A helical minibinder on the DUF4180 domain

The target is a DUF4180 domain-containing protein from Bacteria, and the sequence used here may be one domain of it.

Target sequence: MNINIIETPKGCISYCKYLDDQVIKTTSDFLEILLTCKTQIIAIDKKTFTDDFFDLKSGLAGEFLQKVSNYRKKLMIIGDFNNLMSNSLKSFIYESNNSGFVLFVENIELGIDLLY

The site is built mostly from helices. Its nonpolar part includes the target's L56, A61, L65 and F92, with G62 among them. Around these lie polar and charged residues: K57, E63, Q66, S69, N70, S88, S91, E95, S96, N98 and S99 on helices, and D55, G59, R72, S86, F101 and Y116 in loops. A binder here has to cover greasy patches and satisfy a polar rim at the same time.

The binder is a 64-residue helical minibinder.

Starting sequence: NPTREELENMSMEELKEEAKRLARIAEKNKDEDKKYFVLSYLKAAEGEYVSYIMLYVFLKFLMS

Predicted complex (target, then binder):
């Protein structure tokens, strides 16, 4: 896992990139990232998550986002969210982006703008 | 459904109970995404810290 630190006016971001054959599949995988990254703000590419994360009825997003809350982190998921999303996921993303704590954005620059 | 002002004045415990109530309504309406997503968060949060902001986001989501 490669971690690049990005300094911003809203805090430092750990941009966590996994190697080609790595995917975040389990809550244990995700928790390892949260605890390894020393910054409050963590950015992860959308493609690194298992597809089940974005299938809300799987419950995986609920488990992951609870860990974000529990360790008082902020999360950016960076990727293309313009198509392939259920209406439920679209509704959640809208509310979550407005909070500024868990962000679903096409690029990190937009994420920095929306951060609380 | 509670108003924005009512949500902002709820205690953490009241917010948890309201989220459970709305998730049960989602179950009645066969909205599996709302039900399982929110309940998995709340179950994982048992005995742990719970973010007021995330509960607020979930409540707004459940009411959408």
């Amino acid at each position: 896992m490669n971690i690049n630190i990005i300094e911003t006016p809203k805090g430092c971001i750990s941009y966590c990139k996994y190697l080609d054959d790595q995917v975040i599949k389990t809550t244990s995988d995700f928790l390892e990232i949260l605890l390894t990254c020393k910054t409050q703000i963590i950015a992860i590419d959308k493609k690194t998550f298992t597809d089940d994360f974005f299938d809300l009825k799987s419950g995986l997003a609920g488990e992951f986002l609870q860990k974000v809350s529990n360790y008082r982190k902020k999360l950016m998921i960076i990727g293309d969210f313009n198509n392939l999303m259920s209406n439920s996921l679209k509704s959640f993303i809208y509310e979550s982006n407005n909070s500024g704590f868990v962000l679903f954005v096409e690029n990190i620059e937009l994420g920095i703008d929306l951060l609380y | 459904n509670p108003t924005r002002e009512e949500l902002e004045n709820m205690s953490m415990e009241e917010l948890k109970e309201e989220a459970k109530r709305l998730a049960r309504i989602a179950e009645k309406n066969k909205d599996e995404d709302k039900k399982y997503f929110v309940l998995s968060y709340l179950k994982a949060a048992e005995g742990e810290y719970v973010s007021y902001i995330m509960l607020y986001v979930f409540l707004k989501f459940l009411m959408s």

Its third and fourth helices do most of the work. On helix 3, F37 sits against the target's L56, A61, G62, L65 and F92, while Y41 covers G62, L65, Q66 and S69 and hydrogen-bonds to S69. On helix 4, F61 lies against S88, S91 and F92, and V57 and F58 also reach F92. The structures are models and the binding effects are computed from them; nothing here has been measured. Each mutant below is compared with the working design, the best one so far.

The first change is F37E, in the middle of helix 3, where the binder's phenylalanine touches the target's L56, A61, G62, L65 and F92. Variant F37E behaves, by prediction, as a badly compromised binder, and the working design stays as it is. The model cannot place the glutamate reliably. The likely cost is the loss of a nonpolar aromatic side chain from a largely nonpolar part of the site.

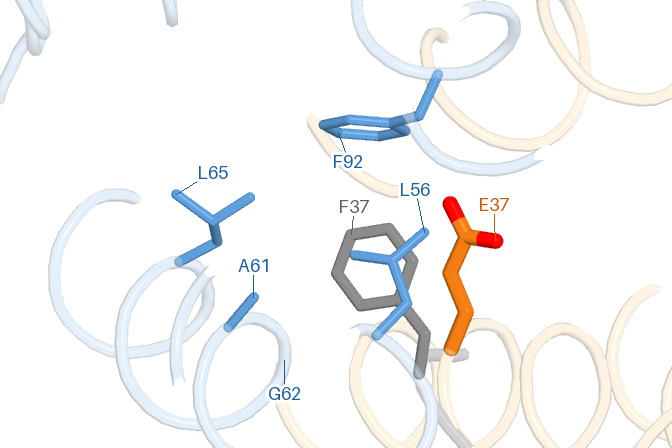
F37E in close-up, the variant laid onto the earlier design's pose, with the old side chain in gray, the new one in orange, and the target's L56, A61, G62, L65 and F92 in blue. The close-ups each come from a single predicted structure, whose polar contacts are dashed; the text goes by what most predictions agree on, which may be fewer bonds.

S51D falls in the loop between helices 3 and 4, where the binder's serine only grazes the target's S69. Assuming the binder acquires S51D, the complex is predicted to be about as stable as before, so the change is not carried forward. The aspartate does make a fuller contact with S69, but that contact seems to add little, perhaps because it lies away from the main nonpolar surface.

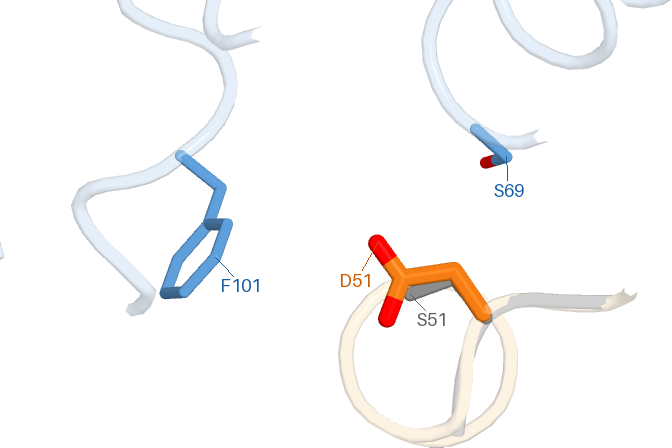
S51D in close-up, with the target's S69 and F101.

F61L is on helix 4, where the phenylalanine rests against the target's S88, S91 and F92. Checked in silico, F61L looks like a downgrade of plain size, and F61 is kept. The leucine still meets S91 and F92 but loses S88. Elsewhere, F58 loses its contact with F92 and D33 its hydrogen bond to the backbone of K57, while M54 gains L65 and the backbone of Y49 bonds to Q66. A smaller side chain without a ring probably covers this patch less well.

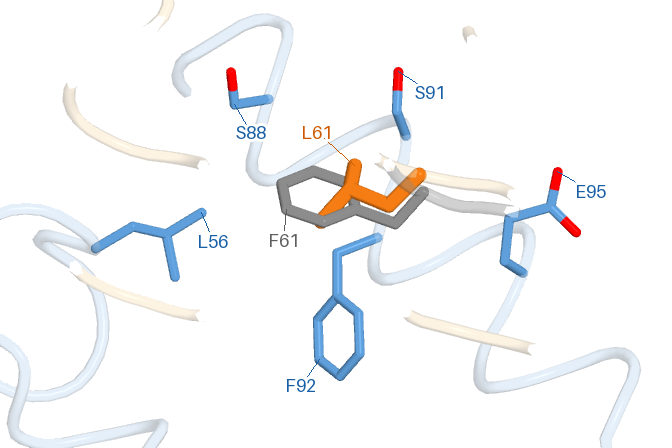
F61L in close-up, with the target's L56, S88, S91, F92 and E95.

M54K is also on helix 4. The methionine has only light contact with the target's L65, S69, F92 and V102. Variant M54K behaves as a severely compromised binder in the prediction, and the working design is unchanged. The lysine has no reliably modelled position. A positive charge is probably unwelcome where most of the neighbors are nonpolar.

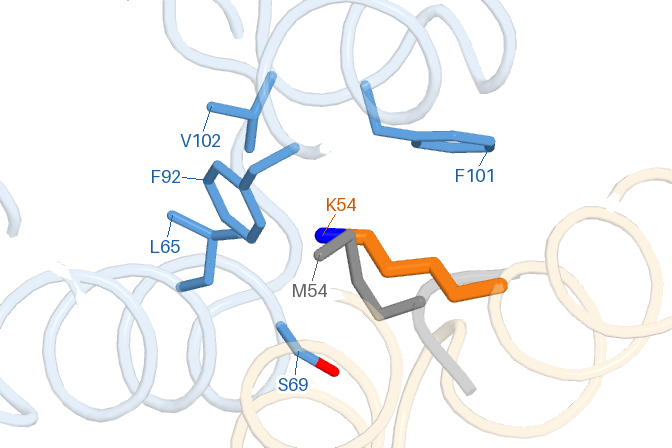
M54K in close-up, with the target's L65, S69, F92, F101 and V102.

E32Y is near the start of helix 3, where the binder's glutamate lies against the target's K57. Assuming the binder acquires E32Y, the complex is expected to be far less stable, and E32 stays. The tyrosine hardly contacts K57. Y41 also loses its packing on S69, and V57 loses F92 and S96, although F61 gains E95. Replacing a negative charge beside a lysine with a neutral ring may contribute, but the shifts elsewhere leave the cause open.

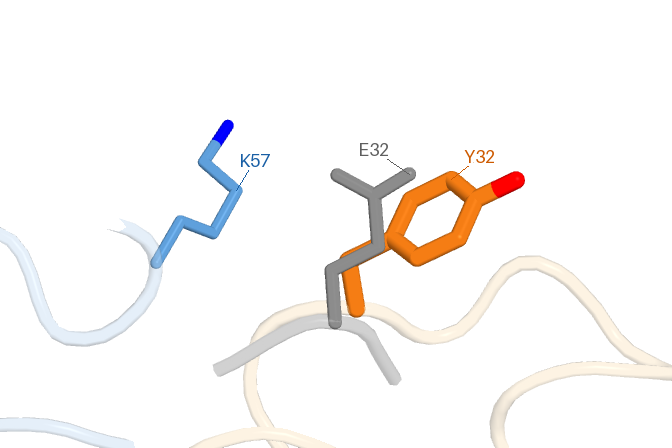
E32Y in close-up, with the target's K57.

I53T is at the start of helix 4, where the isoleucine sits against the target's F101. Checked in silico, I53T looks like a binder upgrade, and it is carried forward as part of the new working design. The threonine keeps the contact with F101, and no other contact is seen to change. Threonine is smaller and more polar than isoleucine, but the contacts do not show why that should help.

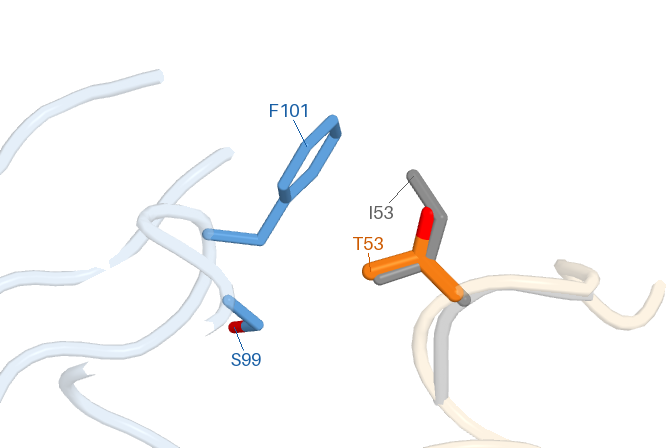
I53T in close-up, with the target's S99 and F101.

D31T is in the loop just before helix 3, where the aspartate comes only marginally close to the target's S88. Variant D31T is predicted to behave as a strongly compromised binder, and D31 remains. The threonine has no lasting contact with the target. Nearby, E32 loses K57, and D33 loses both its hydrogen bond to the backbone of K57 and its closeness to D55, though it now packs against K57 and K34 gains S88. The change removes a negative charge, but the direct contacts are too slight to account for so large an effect.

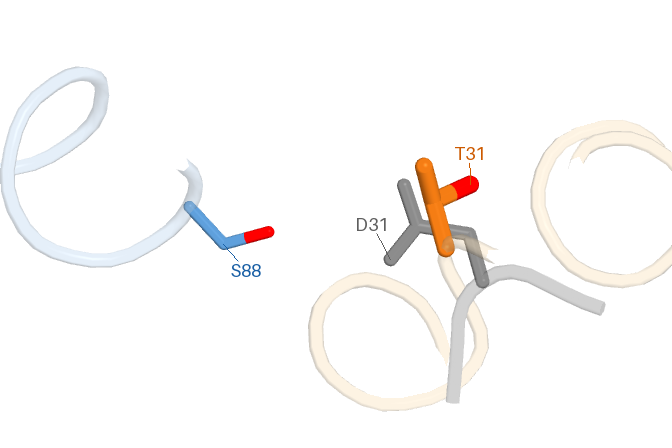
D31T in close-up, with the target's S88.

F58H is on helix 4, where the phenylalanine touches the target's F92. Assuming the binder acquires F58H, the complex is predicted to be roughly as stable as before, and the working design keeps F58. The histidine only skims L65 and F92. F37 loses L56 and L65, and Y41 its hydrogen bond to S69, while M54 gains F101 and the backbones of Y49 and S51 bond to Q66 and S69. The gains may offset the losses, though the contacts cannot settle it.

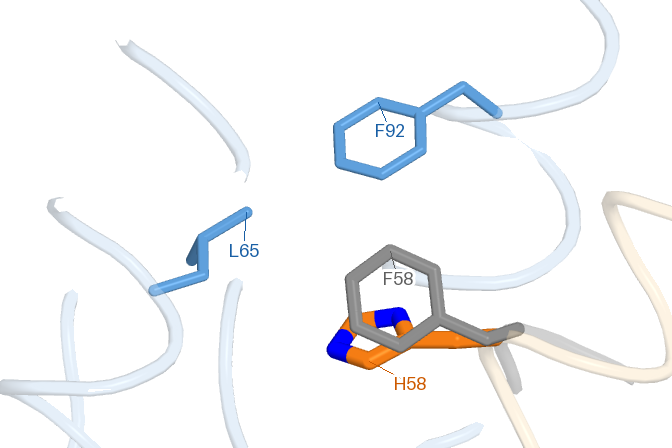
F58H in close-up, with the target's L65 and F92.

D33E is on helix 3. The aspartate packs against the target's L56 and S88 and hydrogen-bonds to the backbone of K57, despite lying close to the like-charged D55. Checked in silico, D33E looks like a downgrade, and D33 is retained. The glutamate packs on L56, K57 and S88 and hydrogen-bonds to S86, and S64 gains a bond to S91, but the bond to the backbone of K57 is gone. The same charge on a longer side chain probably fits this spot less well.

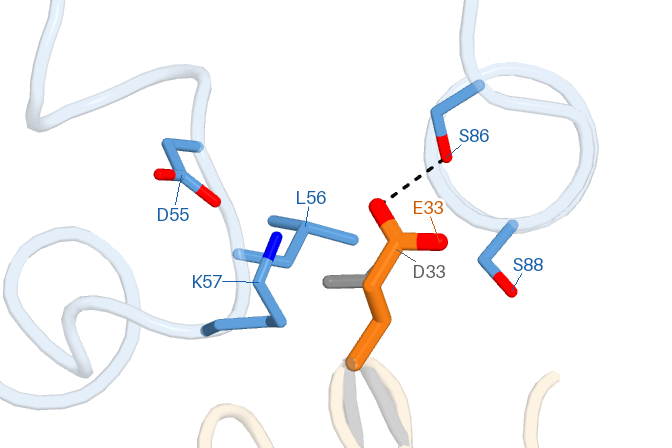
D33E in close-up, with the target's D55, L56, K57, S86 and S88.

L22V is on helix 2, where the leucine has no steady contact with the target. Variant L22V behaves as an improved binder in the prediction, and it joins I53T in the working design. The valine does not touch the target either, so any effect must be indirect. D31 now hydrogen-bonds to S88 and M54 packs on F92, while E32 loses K57. A slightly smaller side chain may let the binder settle differently, but the contacts do not prove it.

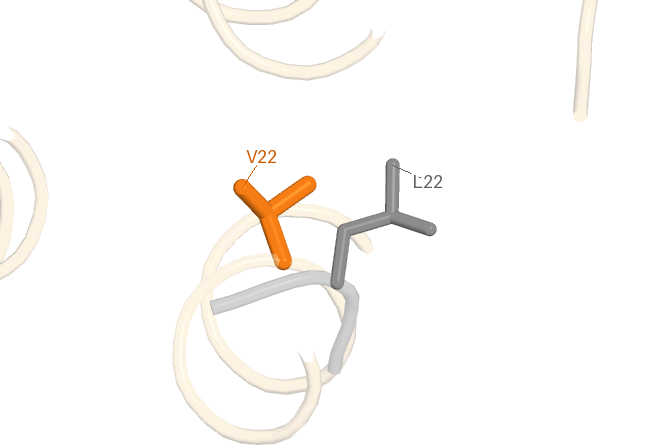
L22V in close-up, the old binder laid onto the new pose, with no target residue close enough to be drawn.

F37L returns to helix 3 and to the phenylalanine that touches the target's L56, A61, G62, L65 and F92. Assuming the binder acquires F37L, the complex is predicted to be much less stable, and F37 stays. The leucine keeps L56, A61 and F92 but loses G62 and L65. It is nonpolar, so greasiness alone does not seem to be enough here; the size and flat ring of phenylalanine probably matter too.

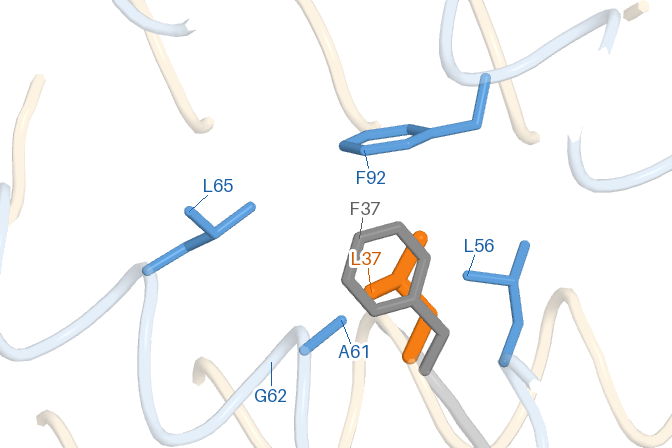
F37L in close-up, with the target's L56, A61, G62, L65 and F92.

Y41H is one turn further along helix 3, where the tyrosine packs on the target's G62, L65, Q66 and S69 and hydrogen-bonds to S69. Checked in silico, Y41H looks like a steep downgrade, and the tyrosine is kept. The model finds no dependable placement for the histidine. Histidine is aromatic too, but it is smaller and lacks the tyrosine's hydroxyl, so it probably cannot replace both the packing and the bond.

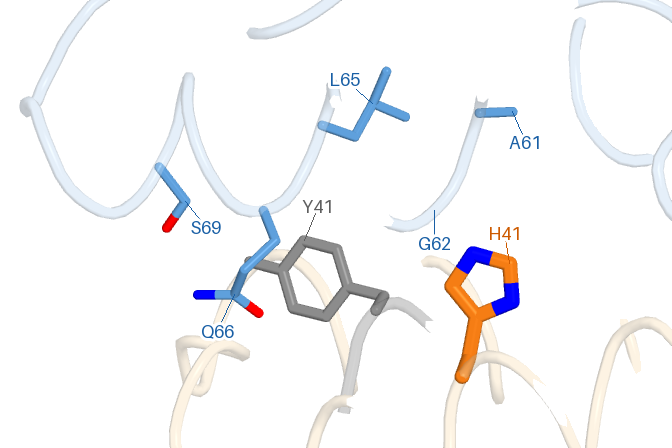
Y41H in close-up, with the target's A61, G62, L65, Q66 and S69.

F61V is on helix 4, at the phenylalanine that covers the target's S88, S91 and F92. Variant F61V behaves as a heavily compromised binder by prediction, and the working design does not change. The valine touches F92 and E95 but loses both serines. D31 loses its bond to S88, and Y41 both its packing on S69 and its bond to it. E32 regains K57, D33 bonds to S88 and E48 to N70, without rescuing the prediction. As with leucine here, the smaller side chain probably leaves the patch poorly covered.

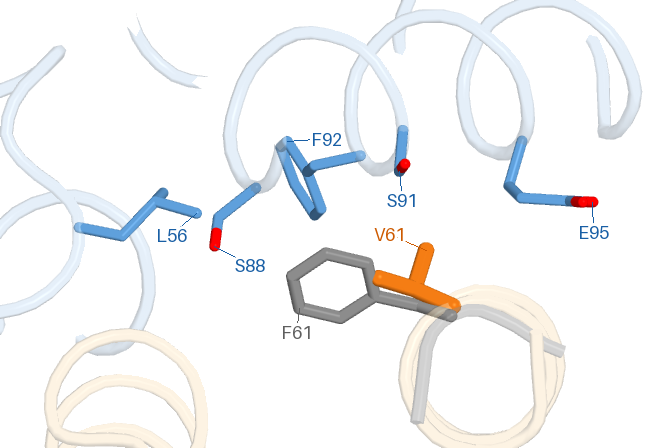
F61V in close-up, with the target's L56, S88, S91, F92 and E95.

R4L is on helix 1, where the arginine side chain hydrogen-bonds to the backbone of the target's S99. Assuming the binder acquires R4L, the complex is expected to be about as stable as before, and R4 is left in place. The leucine has no steady contact with the target. The lost bond was probably worth little, as may happen at the edge of an interface.

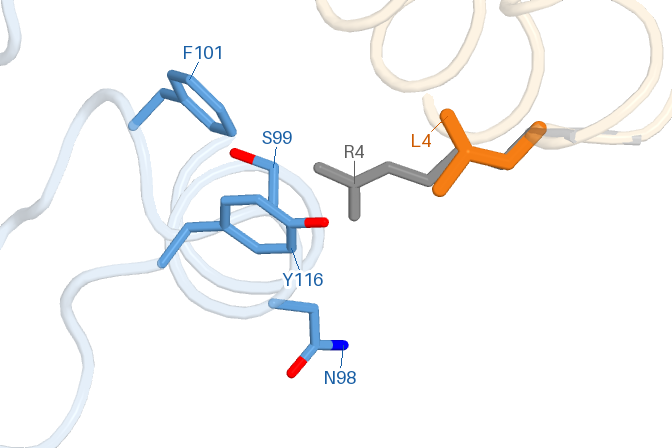
R4L in close-up, with the target's N98, S99, F101 and Y116.

A45T is toward the end of helix 3, where the alanine packs on the target's Q66. Checked in silico, A45T looks like a wash, and the alanine is retained. The threonine barely meets Q66, and the backbone of Y49 loses its bond to N70, while R4 gains packing on S99. None of these shifts appears to carry much weight.

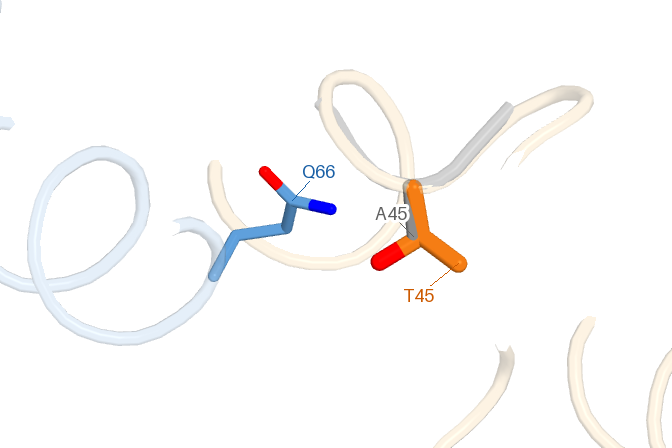
A45T in close-up, with the target's Q66.

F37M is on helix 3, again replacing the phenylalanine that meets the target's L56, A61, G62, L65 and F92. Variant F37M behaves as a profoundly compromised binder in the prediction, and the working design keeps F37. The methionine cannot be placed reliably. It is nonpolar and fairly long but has no ring, which again suggests that an aromatic side chain is needed.

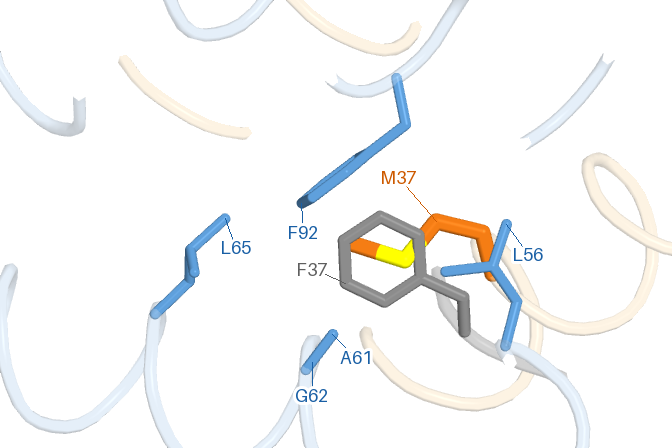
F37M in close-up, with the target's L56, A61, G62, L65 and F92.

The best design overall is therefore the start plus two changes, I53T and L22V. It is predicted to bind far better than the start, and its interface is modelled with confidence.

Final sequence: NPTREELENMSMEELKEEAKRVARIAEKNKDEDKKYFVLSYLKAAEGEYVSYTMLYVFLKFLMS

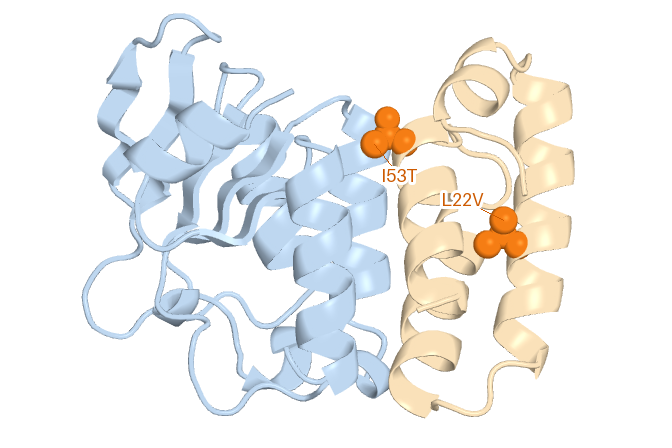
The whole final complex, with the target in pale blue, the binder in pale orange, and the side chains that differ from the start as orange spheres.

What this target wants from a binder, as far as the predictions go, is a pair of helices that bring aromatic side chains to its nonpolar surface. Position 37 favors phenylalanine against L56, A61, G62, L65 and F92; glutamate, leucine and methionine are all predicted to be far worse. Position 61 also favors phenylalanine, over S88, S91 and F92, with leucine worse and valine far worse. Position 41 favors tyrosine, which combines packing with a hydrogen bond to S69; histidine is the only replacement tried.

Around that core, the predictions favor aspartate at 33, where glutamate does less well even though it keeps the charge. They also favor the original acids at 31 and 32 over threonine and tyrosine, though the reasons are less clear, and E32 no longer contacts K57 in the final design. Position 54 is best kept free of a lysine.

Positions 4, 45, 51 and 58 tolerate the single change tried at each. The two gains come from threonine at 53, beside F101, and valine at 22, which never touches the target. The contacts fully explain neither, but the second is a reminder that residues behind an interface can matter too. What the predictions advise against is trading the key rings for smaller or charged side chains, and counting contacts as if each were worth the same.